Interviewer: The target is a head-closure protein from an unclassified Caudoviricetes virus, possibly just one domain of it: MEVFKATKKPVTIEAIRFVETSRTQRKFGVSIEHNGMEVARFIGKPTRFPTVPDGTPQGKIVAVIETLEGDMHAELGDYIIKGVQGEFYPCKPEIFNATYNIHE

The starting binder is a nanobody of 118 residues: QVKLEESGGGLVQAGGSLRLSCAASGSISSINFMGWFRQAPGKEREFVADISIPGGSTYYADSVKGRFTIYRDNYKNTVYLQMNSLKPEDTAVYYCNAYVSREGKFYWGQGTQVTVSS

Folding the sequences together gives this model.
């Protein structure tokens, strides 16, 4: 089997960015709010936003996205993409910006 | 925490109407949105509509726009889903939900069955 070159056919996808919307200093930490409601509307399925361990006392907030291959986590700042088959998956912002042009 | 109770489901002929109700109790002052998802047999649960608790702004799935109206009682933590021009495709279990932005969390009801006959 030989290595060959191929060019991917262009497709247009839909996406939303999972973002922090406000931050409030509290007595025992920082309270972070995000656009989880808009994310859940976009996915159209029940979506969870737990805080998971990340090596800091605060942890990090993730969006849990169910995929055909199991659950995927999107972090704040990630894009969530609806693929051409209707599947949802996360994409790091630097990868998204390198591979997609955002339409108006 | 937050508890939700749906009511108003039932059997209705195509073209008919139903009104669903969802009453919230518990830590209700924290609720930012209330709304509805639905699940048809053999399908994934899908978004239908929601309403912001301060402000009353509404959002609808494309499949129900113009037929369904979500609204709330200003003096109770109860939201309603008025469903008009019902189609057999609207047949599903309808789940109330409440979103608490401070927690980043949805709370769910047990669901109420809506069956639309041809």
């Amino acid at each position: 089997m030989e290595v060959f070159k191929a060019t991917k056919k262009p497709v247009t996808i839909e996406a939303i960015r999972f973002v922090e919307t406000s931050r409030t200093q509290r007595k025992f930490g920082v309270s972070i709010e995000h656009n989880g409601m808009e994310v859940a509307r976009f996915i159209g399925k029940p979506t969870r936003f737990p805080t998971v361990p990340d090596g800091t006392p605060q942890g990090k907030i993730v969006a849990v996205i169910e995929t055909l291959e199991g659950d995927m986590h999107a972090e704040l700042g990630d894009y969530i993409i609806k693929g051409v088959q209707g599947e949802f998956y996360p994409c790091k912002p630097e990868i998204f910006n390198a591979t997609y042009n955002i339409h108006e | 925490q937050v508890k939700l109770e749906e009511s108003g489901g039932g059997l209705v002929q195509a073209g008919g109407s139903l009104r669903l109700s969802c009453a919230a109790s518990g830590s209700i002052s924290s609720i930012n949105f209330m709304g509805w998802f639905r699940q048809a047999p053999g399908k994934e649960r899908e978004f239908v509509a929601d309403i912001s608790i301060p402000g009353g702004s509404t959002y609808y799935a494309d499949s129900v726009k113009g037929r369904f109206t979500i609204y709330r009682d200003n003096y109770k933590n109860t939201v309603y889903l008025q469903m008009n021009s019902l189609k057999p495709e609207d047949t599903a279990v309808y789940y109330c939900n409440a979103y608490v932005s401070r927690e980043g969390k949805f709370y769910w009801g047990q669901g109420t069955q809506v069956t639309v006959s041809s």

Where do they meet?

Designer: Around the target's helical residues Gly36, Met37, Ala40 and Arg41, a loop running from Gly44 to Phe49, and nearby strand residues such as His34. The nanobody's CDR loops gather around Met37 and Arg41, while its framework lies against Gly44, Lys45 and Pro46. Numbering is sequential along each chain, not by an antibody scheme. All structures and effects on binding here are computed, and none has been tested experimentally.

Interviewer: What happens with glycine 104 to leucine, in the binder's CDR3?

Designer: The modelled interface deteriorates sharply against the starting design, which stays the reference. Gly104 only grazes the target's His34 and Phe49, and with leucine no reliable pose emerges. A side chain may crowd this spot, or the loop may need glycine's flexibility.

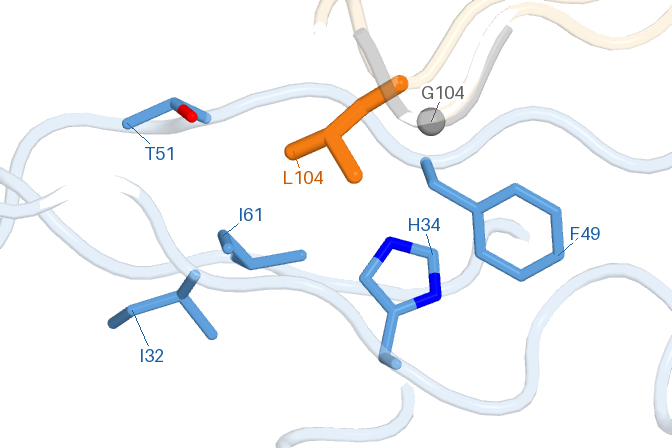
Glycine 104 to leucine, overlaid on the earlier pose near His34 and Phe49, with the old residue gray, the new one orange and target residues blue. Only one of the repeated predictions is pictured each time, with dashes for its possible hydrogen bonds; the text goes by what most predictions agree on, which may be fewer bonds.

Interviewer: And tyrosine 99 to tryptophan, in the same loop?

Designer: The modelled interface improves greatly, making this design the reference. Tyrosine rests against the target's Met37 alone, whereas tryptophan also reaches His34, Gly36 and Phe49. Its broader ring system probably covers more of this largely nonpolar patch. The gain comes even though the binder's Glu44 now sits near the target's Glu66, another negative charge.

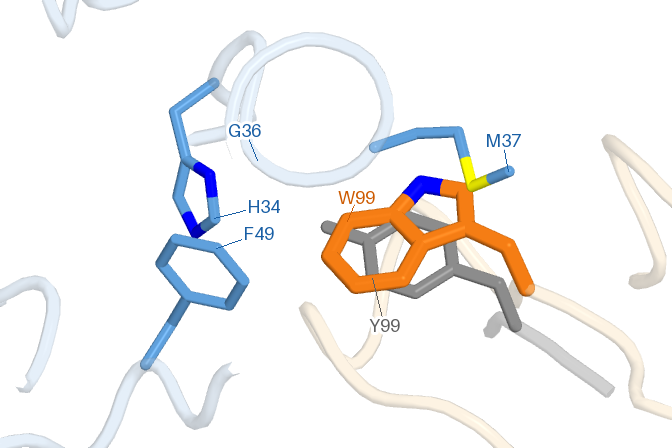
Tyrosine 99 to tryptophan, with the target's His34, Gly36, Met37 and Phe49.

Interviewer: How does tyrosine 59 to arginine, in CDR2, compare?

Designer: There is a large deterioration in the modelled interface. Tyr59 lies against the target's Arg41, and the arginine design has no dependable pose. Aromatic rings make good partners for arginine, so losing the ring is a plausible cause, perhaps compounded by bringing positive charges together.

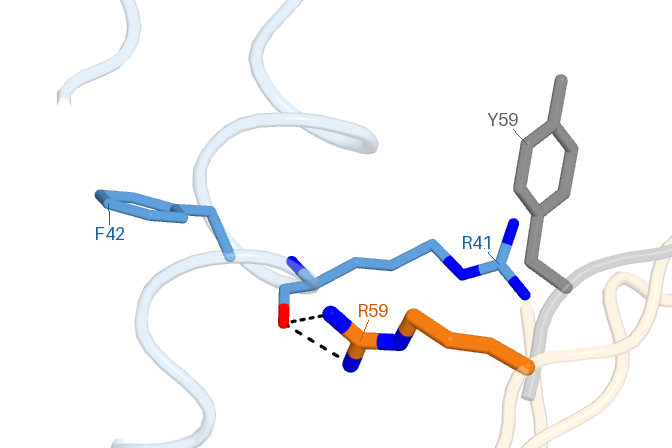
Tyrosine 59 to arginine, with the target's Arg41 and Phe42.

Interviewer: What about phenylalanine 106 to tryptophan, back in CDR3?

Designer: The modelled interface deteriorates. Like phenylalanine, tryptophan packs against the target's Met37 and Ala40, and it adds a hydrogen bond to the backbone of Thr47. Those contacts don't explain the loss, though the larger ring may fit less comfortably.

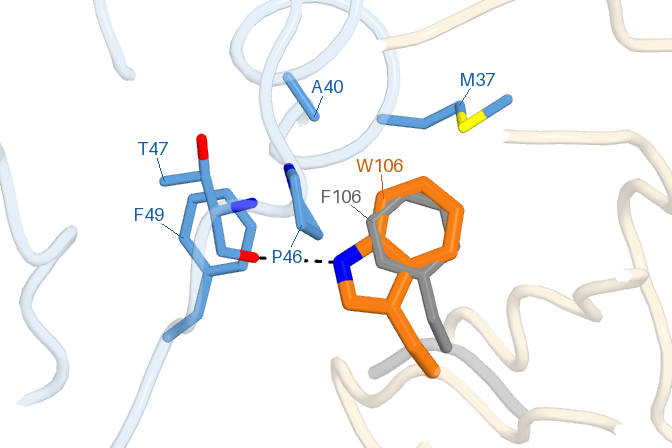
Phenylalanine 106 to tryptophan, with the target's Met37, Ala40 and Thr47.

Interviewer: And phenylalanine 106 to tyrosine?

Designer: This mutation also makes the modelled interface deteriorate. Tyrosine keeps the contact with the target's Ala40 but loses Met37. Accommodating its polar hydroxyl may shift the ring away from the methionine.

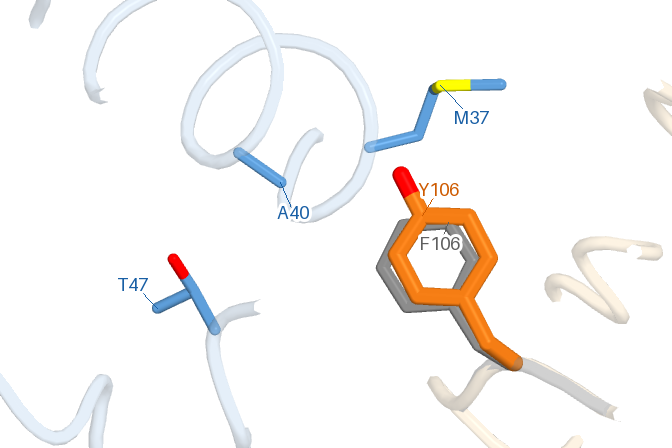
Phenylalanine 106 to tyrosine, with the target's Met37, Ala40 and Thr47.

Interviewer: What does phenylalanine 106 to leucine do?

Designer: It causes a severe deterioration of the modelled interface. Leucine holds on to the target's Met37 but gives up Ala40. The binder's Glu44 is no longer close to the target's Glu66, yet that does not rescue the design. Being hydrophobic seems insufficient here, as leucine lacks the ring's reach and flat shape.

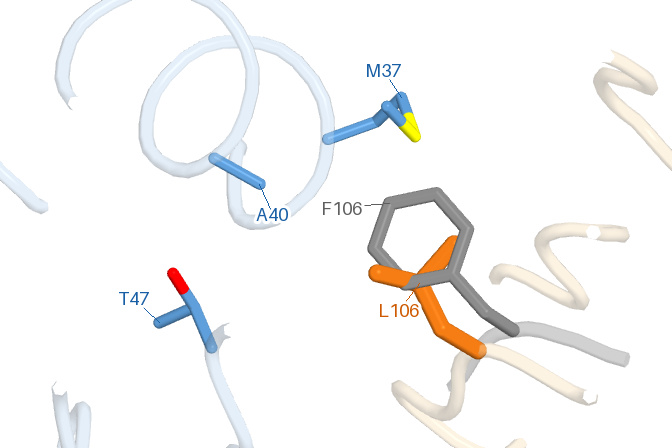
Phenylalanine 106 to leucine, with the target's Met37, Ala40 and Thr47.

Interviewer: How about tyrosine 59 to methionine?

Designer: The modelled interface deteriorates drastically. The tyrosine's contact with the target's Arg41 gives way to an uncertain pose. Methionine is neutral, so repulsion cannot account for this, and a flexible chain appears to be a poor substitute for the ring.

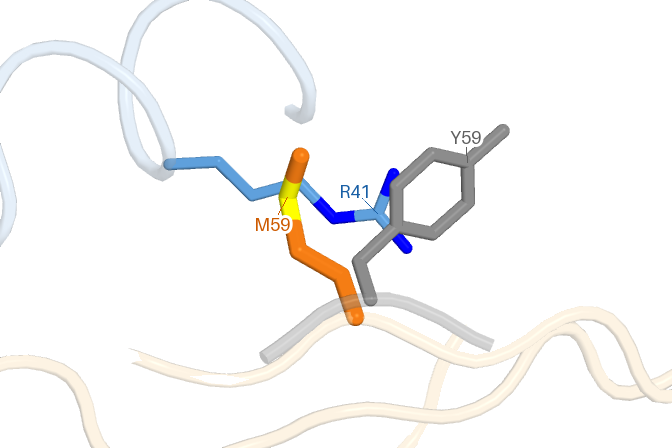
Tyrosine 59 to methionine, beside the target's Arg41.

Interviewer: And tyrosine 59 to alanine?

Designer: Again the deterioration in the modelled interface is large, and the binder cannot be placed with confidence. Alanine removes almost all of the side chain that meets the target's Arg41, which suggests that this packing helps anchor the nanobody.

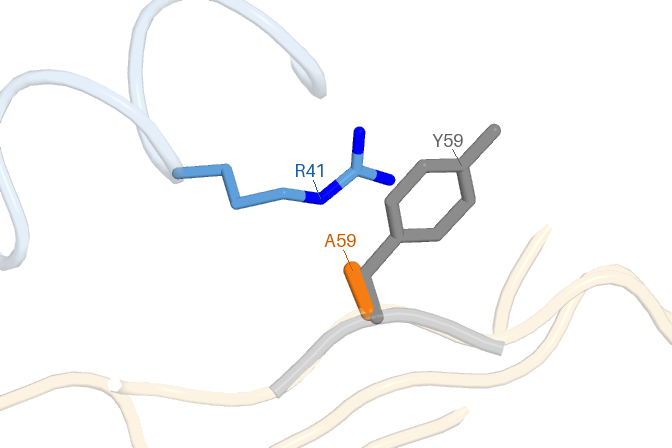
Tyrosine 59 to alanine, overlaid on the earlier pose beside the target's Arg41.

Interviewer: In CDR1, what comes of phenylalanine 33 to histidine?

Designer: The modelled interface improves, and histidine joins Trp99 in the reference. Both the old and new rings sit against the target's Met37, so the contacts leave the gain unexplained. A smaller, more polar ring may simply suit this position better.

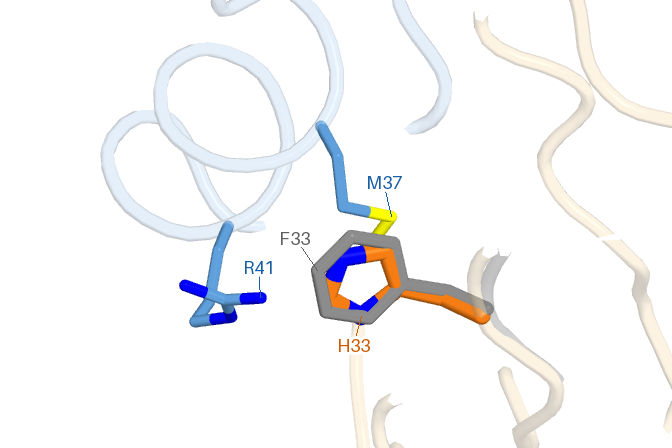
Phenylalanine 33 to histidine, with the target's Met37 and Arg41.

Interviewer: What about tyrosine 59 to aspartate?

Designer: Against the new reference, the modelled interface deteriorates steeply. Aspartate still touches the target's Arg41 and even forms a salt bridge with it. Opposite charge apparently cannot replace the aromatic face, perhaps because the binder's Asp50 already pairs with that arginine in the reference.

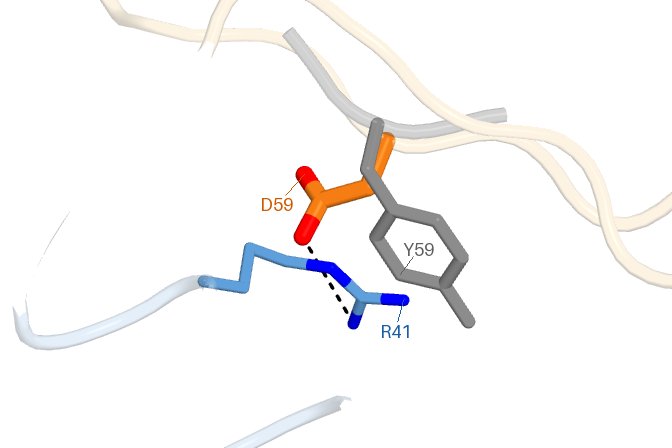
Tyrosine 59 to aspartate, beside the target's Arg41.

Interviewer: And proline 54 to serine, also in CDR2?

Designer: The modelled interface is essentially unchanged, so the reference keeps proline. Neither residue makes a consistent contact with the target, and the loop seems to tolerate losing proline's rigidity.

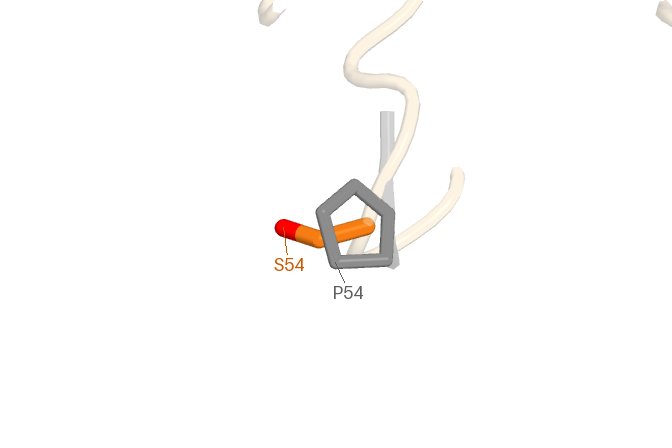
Proline 54 to serine, with no target residue close enough to be drawn.

Interviewer: How does asparagine 97 to methionine fare, at the base of CDR3?

Designer: It brings an improvement in the modelled interface, and the reference now carries Met97 with His33 and Trp99. Asparagine has no lasting contact with the target, while methionine reaches its Met37. The longer, nonpolar side chain probably helps enclose that residue.

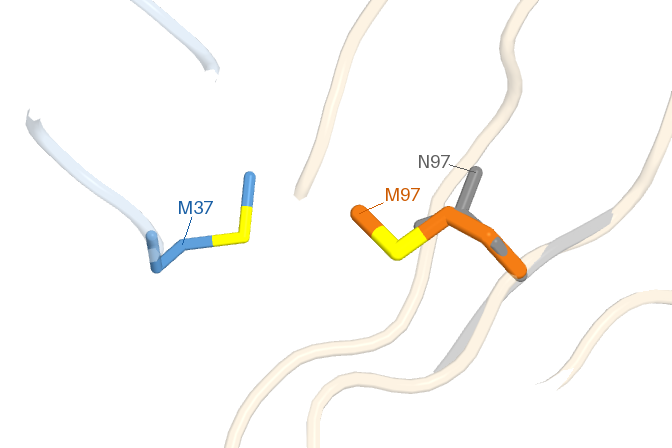
Asparagine 97 to methionine, beside the target's Met37.

Interviewer: What is the effect of phenylalanine 106 to glutamate?

Designer: The modelled interface deteriorates with this mutation. Packing against the target's Met37 and Ala40 disappears, leaving only a faint contact with Thr47. A charged carboxylate is likely a poor match for those nonpolar side chains.

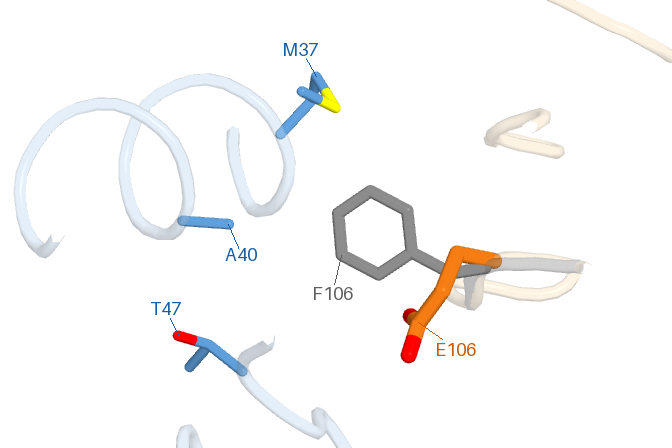
Phenylalanine 106 to glutamate, with the target's Met37, Ala40 and Thr47.

Interviewer: And tyrosine 59 to phenylalanine?

Designer: Little changes in the modelled interface, and the reference retains tyrosine. Phenylalanine lies against the target's Arg41 just as tyrosine does. Alongside the other substitutions here, this suggests that the ring matters and the hydroxyl is dispensable.

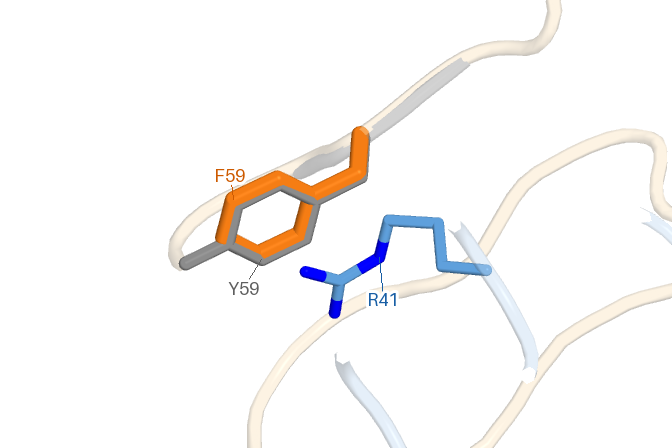
Tyrosine 59 to phenylalanine, beside the target's Arg41.

Interviewer: What follows from aspartate 50 to lysine, in CDR2?

Designer: A major deterioration of the modelled interface. Asp50 packs against the target's Met37 and forms a salt bridge with Arg41, whereas the lysine design finds no trustworthy pose. Reversing the charge presumably turns that attraction into repulsion, and the added length may hurt too.

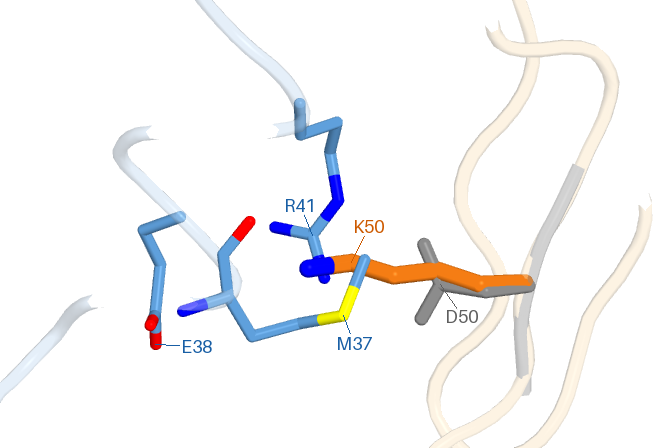
Aspartate 50 to lysine, overlaid on the earlier pose near the target's Met37, Glu38 and Arg41.

Interviewer: And glycine 104 to aspartate?

Designer: The modelled interface deteriorates, so glycine stays. In place of glycine's light touch on the target's His34 and Phe49, aspartate packs against His34 and hydrogen-bonds to it. The binder's Ser101 also gains a contact with the target's Glu33. These additions don't explain the loss, but as with leucine, the loop may prefer having no side chain here.

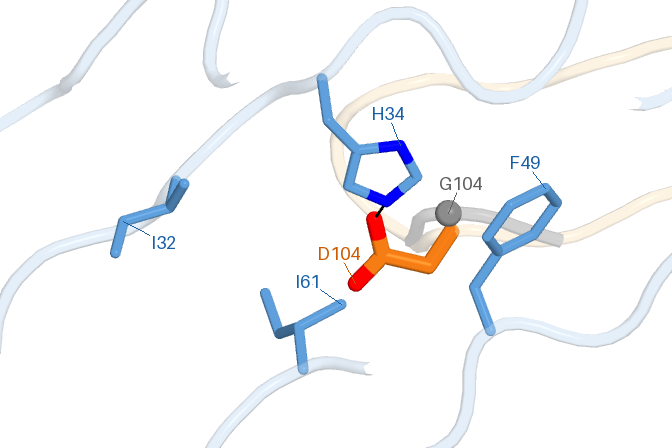
Glycine 104 to aspartate, with the target's His34 and Phe49.

Interviewer: Which design comes out best overall?

Designer: The one combining tyrosine 99 to tryptophan, phenylalanine 33 to histidine and asparagine 97 to methionine. Its modelled interface is confidently predicted and greatly improved over the start.

Its sequence is: QVKLEESGGGLVQAGGSLRLSCAASGSISSINHMGWFRQAPGKEREFVADISIPGGSTYYADSVKGRFTIYRDNYKNTVYLQMNSLKPEDTAVYYCMAWVSREGKFYWGQGTQVTVSS

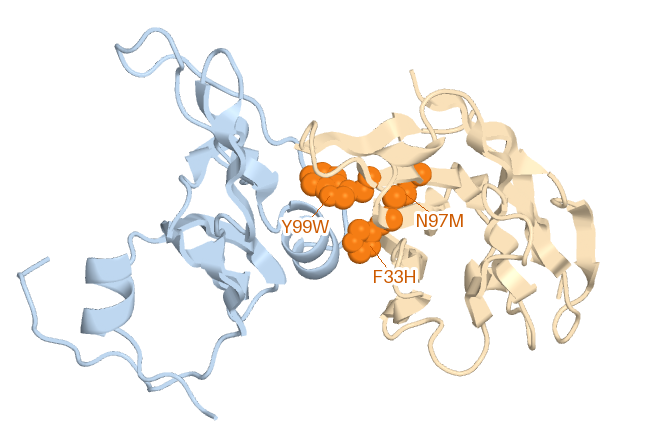
The whole final complex, with the target pale blue, the binder pale orange and the side chains that differ from the start as orange spheres.

Interviewer: What does this target want from a binder?

Designer: The predictions favor close packing around the target's Met37. On the binder, that means histidine at 33, nonpolar methionine at 97, and tryptophan at 99, which extends to the target's His34, Gly36 and Phe49. Position 106 does best with phenylalanine, spanning the target's Met37 and Ala40. For the target's Arg41, the predictions favor an acidic residue at binder position 50 and a tyrosine or phenylalanine ring at 59.

The framework supplies the rest, although no mutation probes it. The binder's Phe37, Arg45 and Trp108 meet the target's Pro46, its Glu44 pairs with the target's Lys45, and its Phe47 lies against Arg41 while making a backbone hydrogen bond to the target's Gly44. Like charges remain close in places, with the binder's Glu44 near the target's Glu66 and its Arg102 near the target's Arg26.

In the binder, the predictions argue against a positive charge at 50, a nonaromatic residue at 59, and replacing Gly104 or Phe106. An extra hydrogen bond or salt bridge is not enough to justify those swaps, since here the shape of a side chain appears to count for more.